Interviewer: The target is a glutaredoxin-like protein from Methanocella: MPDVKIYTQPSCGYCNQLKEYLQKHNISFEDKDITKDRTAMDELIHKYKVRATPLLVYGDKTIVGFNPDEINKVLGSEAGQQAEAGAK

The starting design is a 91-residue minibinder: SNPDEYYYIFMNGNLWEGLKQIKKNSKSKELRKLAKEVLELLLEFRRPSRFARRIEKALREYKKGDYKKAARRLKRIIRKLKRIIKRERNQ

Computed backbone of the complex, before any changes:
């Protein structure tokens, strides 16, 4: 089960860029589409207090929007580990 | 209620983050208070993406250092949000 979760919508440009970035860097993630998953929408609004997408969650860390520099800072060691594991 | 209705509810996350940066980091007490209030109202408003262009303009004014313009724009956004939210409650 991936440690990275993202909250997305289908017509969200930055959500698509986030998915592409994670896939390009071989980072496994759970994609929670808020238009299909009412629980995901409720979590976004009530747990994370955000009415915006994308939201990336990794442990206690959250990133609102698409920010590659912040993603690298939050996931740096995990991204490296996943990439090497996949190569083996 | 169909899946596309949720797109209207939620806004571009980078605009949301821009408001949070003003709330946390602005040296202007007025701007921090205004950004906080906009975020609180957007959390209550069913279609915050409807304000995306207005918020984008305020963020650009803030980035340029046009703090008086940014504050005036945030105040207008707050007034409009309050009016719409009140009207929706009365419907």
């Amino acid at each position: 089960m991936p440690d990275v979760k993202i909250y997305t919508q289908p017509s969200c440009g930055y959500c698509n860029q986030l998915k592409e970035y994670l896939q390009k860097h071989n980072i496994s993630f759970e994609d929670k589409d808020i238009t299909k998953d009412r629980t995901a929408m409720d979590e976004l609004i009530h747990k994370y207090k955000v009415r915006a997408t994308p939201l990336l969650v990794y442990g206690d860390k959250t990133i609102v929007g698409f920010n590659p520099d912040e993603i690298n800072k939050v996931l740096g060691s995990e991204a490296g580990q996943q990439a090497e594991a996949g190569a083996k | 209620s169909n899946p596309d209705e949720y797109y209207y509810i939620f806004m571009n996350g980078n605009l949301w983050e821009g408001l949070k940066q003003i709330k946390k980091n602005s040296k202007s007490k007025e701007l921090r208070k205004l950004a906080k209030e906009v975020l609180e109202l957007l959390l209550e408003f069913r279609r915050p993406s409807r304000f995306a262009r207005r918020i984008e303009k305020a963020l650009r004014e803030y980035k340029k250092g046009d703090y008086k313009k940014a504050a005036r724009r945030l105040k207008r956004i707050i007034r409009k949000l309050k009016r719409i939210i009140k009207r929706e409650r009365n419907q």

How does it sit?

Designer: A loop and the first helix make most of the contact. Binder F10 lies against target I34, M41, L44 and I45, a hydrophobic patch. Binder M11 and G13 hydrogen-bond to the target backbone, and binder W16 rests on target V50, R51, A52 and V64. These structures and every change in binding are predictions, not measurements.

Interviewer: What does the replacement G13→M do?

Designer: G13 pairs backbones with target T53. Predicted binding is reduced, and the mutant cannot be placed reliably. There is probably little room for a side chain.

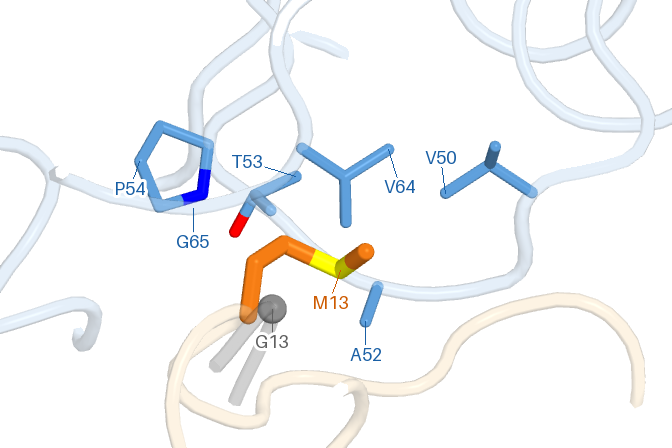
G13→M near target A52, T53 and V64, with the old residue gray, the new orange and the target blue. In every panel, a dashed line is a polar contact in that particular model; the text counts only contacts that most of the models share.

Interviewer: And Y7→V, where the loop tyrosine touches target S11?

Designer: Predicted binding is essentially unchanged. Valine makes no lasting contact, so that touch seems dispensable.

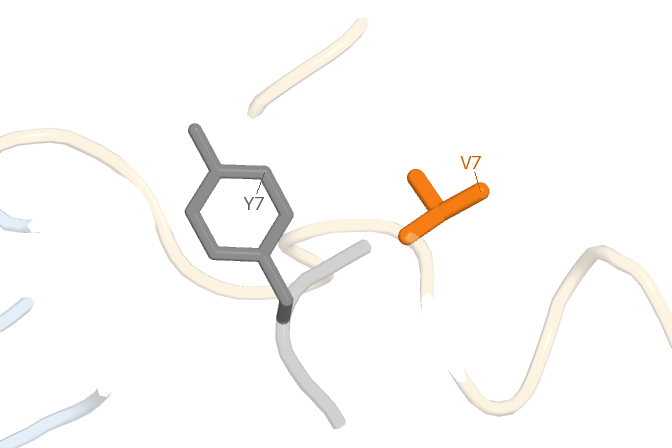
Y7→V, with the old binder overlaid on the new pose.

Interviewer: What about F10→M, E17→G and F45→V together?

Designer: F10 covers the hydrophobic patch, while E17 grazes target V64 and F45 grazes target R51. The calculation strongly favors this mutant, which becomes the parent sequence. Flexible M10 stays on the patch, and the backbones of binder V45 and R46 gain hydrogen bonds to target R51. Either could help, but no single replacement can be credited.

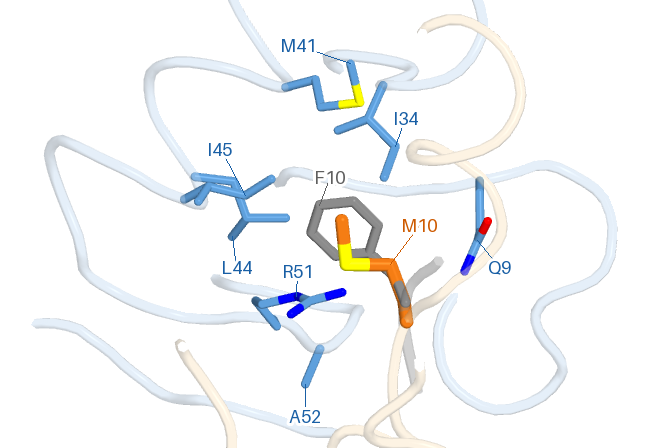
F10→M among target I34, M41, L44 and I45.

Interviewer: In the second helix, E44 only brushes target R51. How does E44→Q fare?

Designer: It is disfavored. Glutamine brushes the same arginine, so contacts don't explain it, though a longer-range charge attraction may be lost.

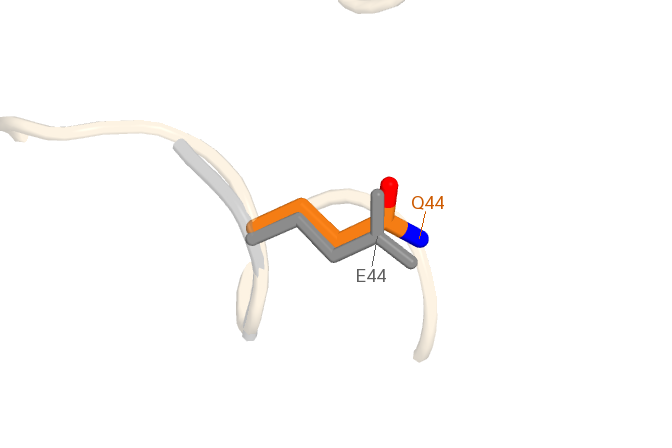
E44→Q on the binder.

Interviewer: And Q21→R, in the first helix?

Designer: Q21 hardly reaches target N67 and E70. Predicted binding is improved, and the parent sequence takes on R21. It forms a salt bridge with target E70, probably helped by both length and positive charge.

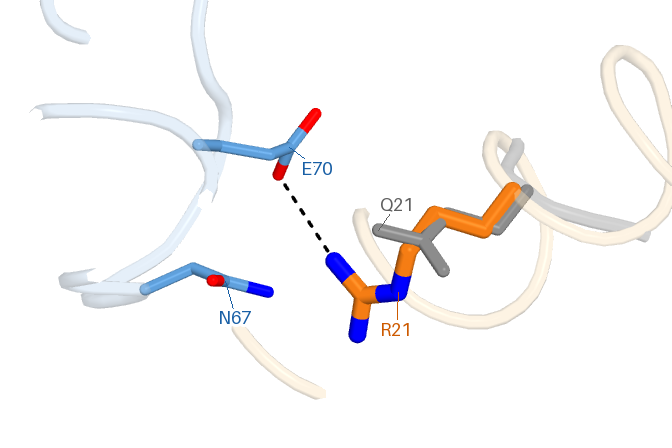
Q21→R beside target N67 and E70.

Interviewer: Binder Y7 now rests on target T35. What about Y7→R?

Designer: The calculation has no real preference. Arginine sits near the like charge of target R38, at no evident cost.

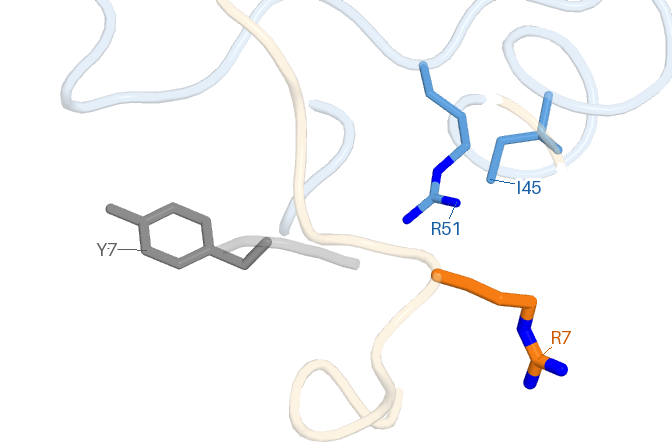
Y7→R with target I45 and R51, the old binder overlaid on the new pose.

Interviewer: And I9→N, where the loop isoleucine leans on target R51?

Designer: Predicted binding stays level. Asparagine only skims that arginine, suggesting the packing matters little in this pose.

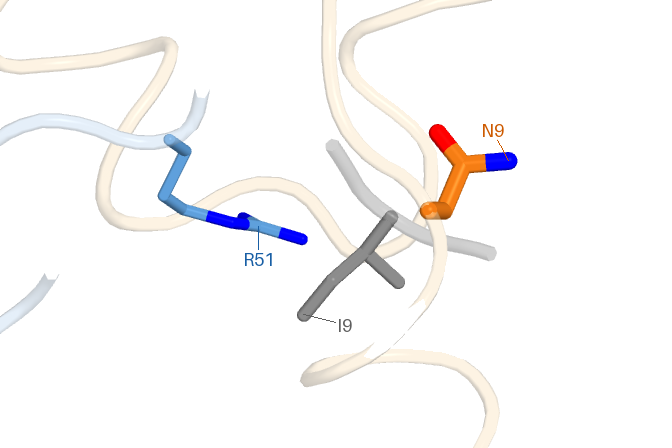
I9→N beside target R51.

Interviewer: What if Y7→S shrinks the residue lying on target T35?

Designer: Predicted binding is about the same. Serine has no stable partner, another sign that this position contributes little.

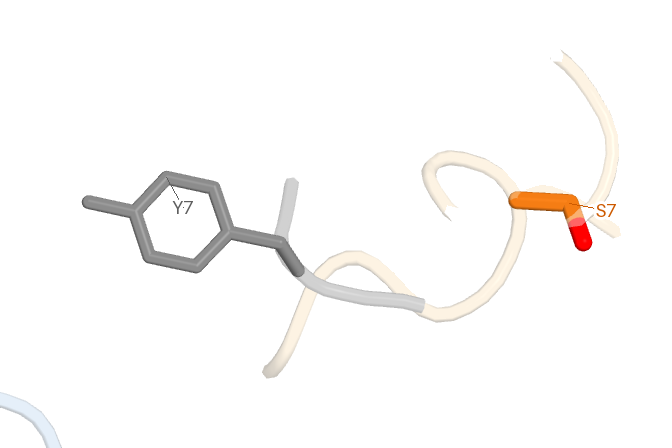
Y7→S, with the old binder overlaid on the new pose.

Interviewer: How about W16→M, in the first helix?

Designer: W16 spans target V50, R51, A52 and V64. Predicted binding is greatly reduced. Methionine keeps only A52 and V64, binder L43 leaves target V50, and binder K20 trades its hydrogen bond with target T62 for packing against V64. A slim chain apparently cannot cover what the broad ring does.

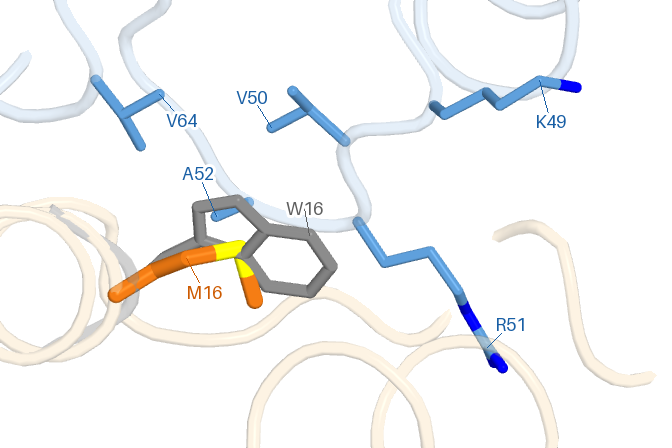
W16→M against target V50, R51, A52 and V64.

Interviewer: And Y6→V, I9→V and R21→L together?

Designer: Y6 contacts target M41 and I45, I9 contacts target R51, and R21 pairs with target E70. Predicted binding is roughly unchanged. Neither valine holds a contact, but leucine lies against E70, so reaching that residue may count even without a salt bridge. The parent sequence keeps R21.

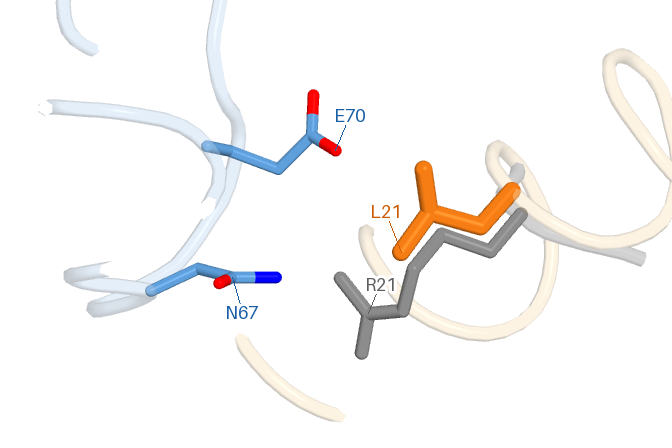
R21→L beside target N67 and E70.

Interviewer: What do I9→Q, M11→E and W16→E do?

Designer: I9 touches target R51, M11 pairs backbones with target R51 and T53, and W16 covers the surface around target V50. The calculation strongly disfavors this mutant. The loop shifts: glutamine enters the hydrophobic patch, binder M10 takes over the backbone pairing, and binder E11 meets target C12. Binder E16 bonds to the backbone of target R51 but loses A52. Putting charge on that largely nonpolar surface is a plausible cause, though not isolated here.

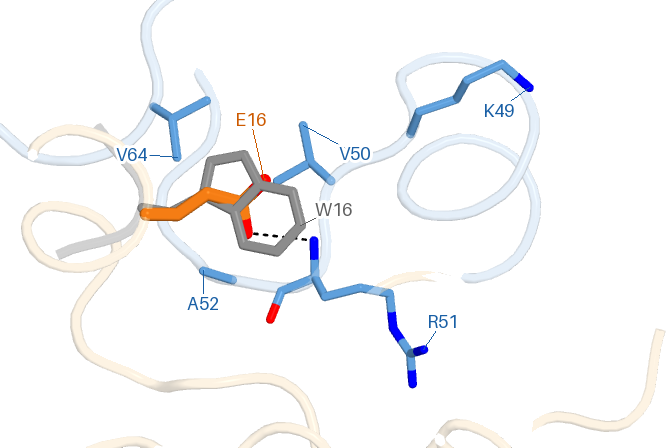
W16→E against target V50, R51, A52 and V64.

Interviewer: And W16→Y, a different ring on the same surface?

Designer: Predicted binding is sharply reduced. Tyrosine keeps tryptophan's partners and adds a hydrogen bond to the backbone of target K49, but binder K20 loses target T62 and binder L43 loses its packing against target R51. Tryptophan's particular size and shape seem to matter.

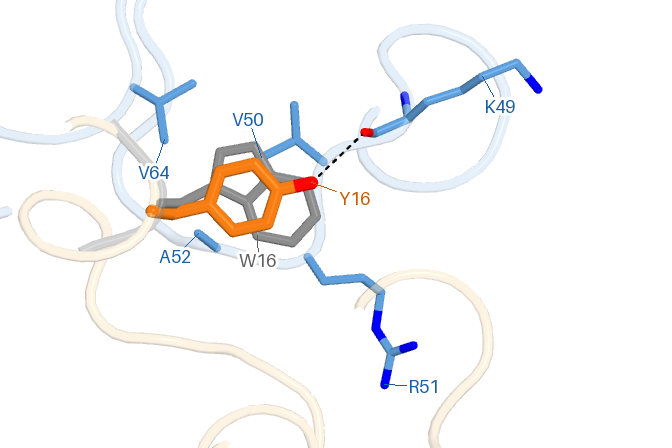
W16→Y near target K49, V50, R51 and V64.

Interviewer: What about M10→F, R21→Q and E44→R?

Designer: M10 occupies the hydrophobic patch, R21 pairs with target E70, and E44 skims target R51. This mutant is heavily disfavored. Phenylalanine still covers the patch, but the salt bridge disappears and binder R44 brings positive charge near target R51. The charge changes may both hurt, though their shares are unknown.

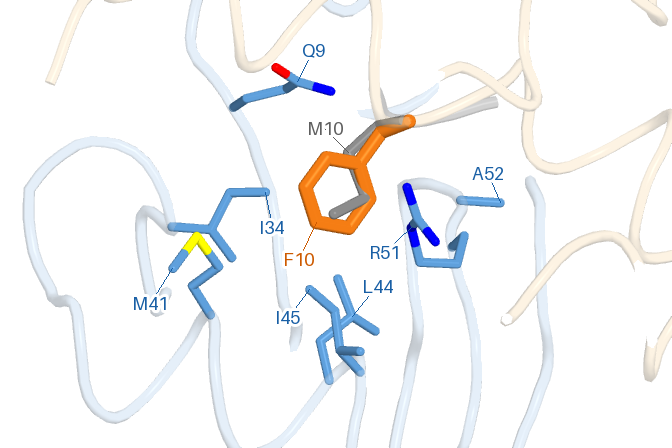
M10→F among target I34, M41, L44 and I45.

Interviewer: And Y6→S, M11→L and K20→Q?

Designer: Y6 lies on target M41 and I45, M11 provides the backbone pairing, and K20 bonds to target T62. Predicted binding hardly moves. Leucine preserves the pairing, while serine and glutamine make only glancing contacts, so the T62 bond looks nonessential.

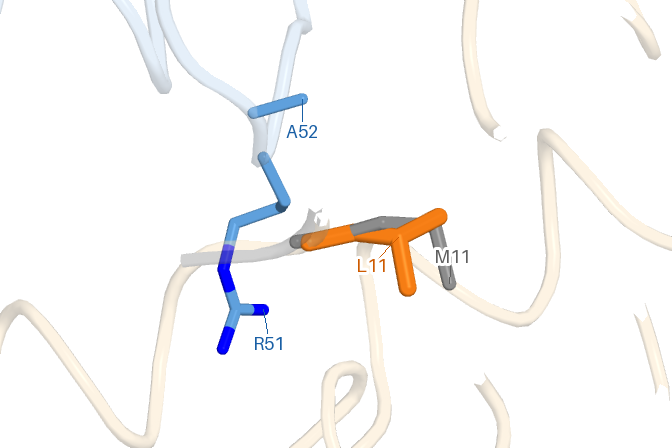
M11→L beside target R51 and A52.

Interviewer: What does M11→Q do alone, at the residue paired with target R51 and T53?

Designer: It is favored by the calculation and joins the parent sequence. Binder Q11 rests on target Q9, and the loop slips by one residue. Binder M10 now supplies the backbone pairing, binder I9 fills the hydrophobic patch, and the backbones of binder Y8 and I9 gain hydrogen bonds to target R51 and Q9, respectively. The gain probably comes from this rearrangement.

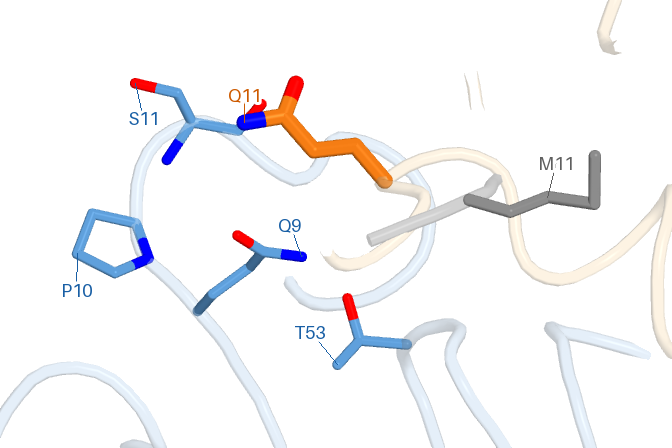
M11→Q near target Q9, P10, S11 and T53, the old binder overlaid on the new pose.

Interviewer: With I9 in the patch, M10 pairing backbones and Q11 on target Q9, what follows from I9→N, M10→F and Q11→L?

Designer: Predicted binding is reduced. The loop slips back, with F10 in the patch and L11 pairing backbones. Binder N9 bonds through its backbone to target R51, while binder Y8 stops doing so. The earlier alignment may fit less well, but the replacements can't be separated.

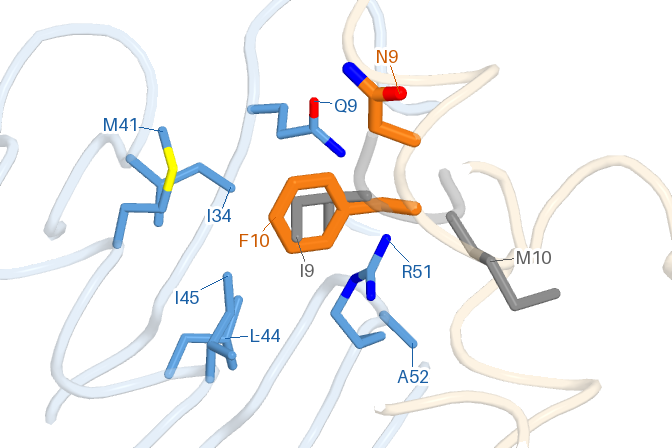
M10→F and I9→N near target I34, M41, I45 and R51.

Interviewer: How about K20→H, E44→D and P48→L?

Designer: K20 bonds to target T62, while E44 grazes target R51 and P48, in the third helix, presses against it. The calculation strongly disfavors the mutant. None of the new residues holds a contact, although binder S1 gains a hydrogen bond to target R38. Since losing the T62 bond is tolerated elsewhere, disruption around R51 seems the likelier cause.

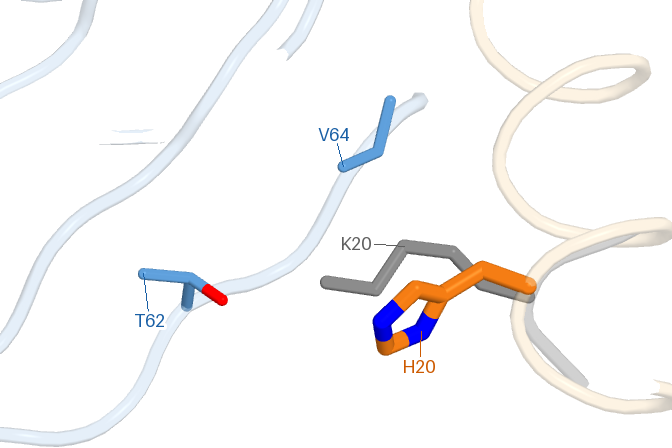
K20→H beside target T62 and V64.

Interviewer: And Y6→A, R79→K and I85→V?

Designer: Y6 now just brushes target I45, and the other two, in the fourth helix, lie outside the interface. Predicted binding is effectively unchanged. The new residues don't engage the target, and binder I9 loses its backbone bond to target Q9 without apparent penalty.

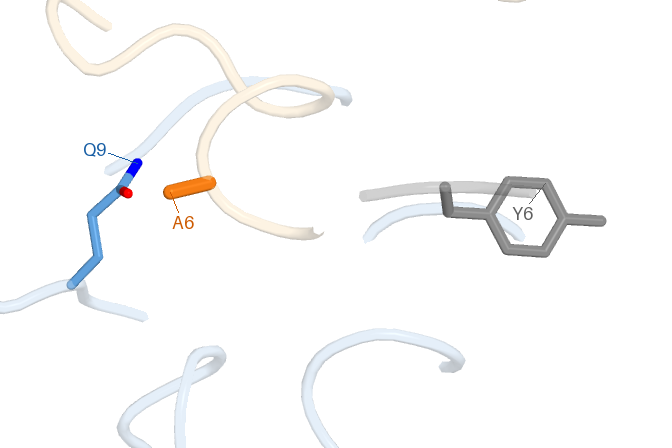
Y6→A with target Q9, the old binder overlaid on the new pose.

Interviewer: What about N14→V, in the first helix?

Designer: Binder N14 lies against target Y14 and hydrogen-bonds to the backbone of target F66. Predicted binding is greatly reduced. Valine touches target Y14 and G65, but its side chain cannot make that bond, which likely explains the loss.

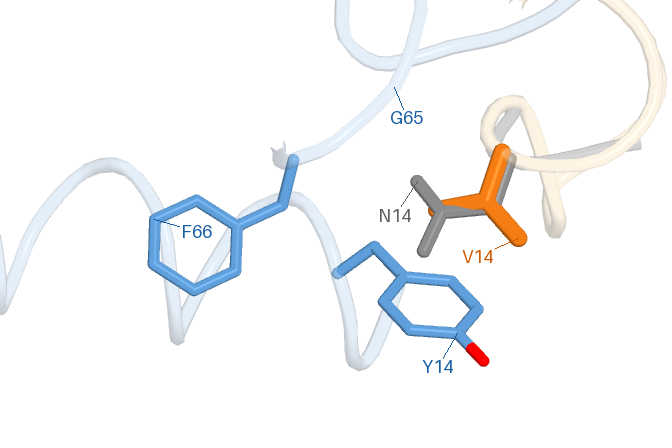
N14→V beside target Y14, G65 and F66.

Interviewer: Which design comes out best overall?

Designer: The one carrying F10→M, M11→Q, E17→G, Q21→R and F45→V: SNPDEYYYIMQNGNLWGGLKRIKKNSKSKELRKLAKEVLELLLEVRRPSRFARRIEKALREYKKGDYKKAARRLKRIIRKLKRIIKRERNQ

Its predicted binding is much improved over the start, and its interface is modelled with confidence.

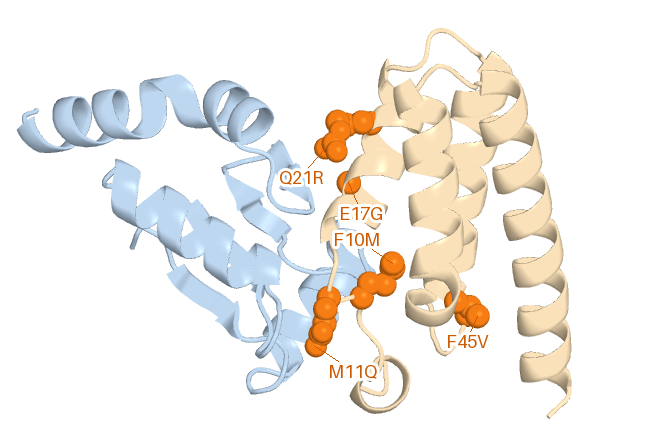
The final complex, with the target pale blue, the binder pale orange and side chains that differ from the start as orange spheres.

Interviewer: So what does this target want from a binder?

Designer: The predictions favor a loop that sets an aliphatic side chain on target I34, M41, L44 and I45 while pairing backbones with target R51 and T53. Binder I9 and M10 do this when glutamine follows them. In the first helix, the preferences are tiny G13, hydrogen-bonding N14, the broad ring of W16, and a side chain at 21 that reaches target E70, with arginine the best supported. Around target R51, they are backbone hydrogen bonds, packing from binder L43 and P48, and an acidic E44 nearby.

Binder positions 6 and 7 appear tolerant. The calculations argue against bulk at 13, losing the polar group at 14, smaller side chains at 16, and removing the negative charge at 44.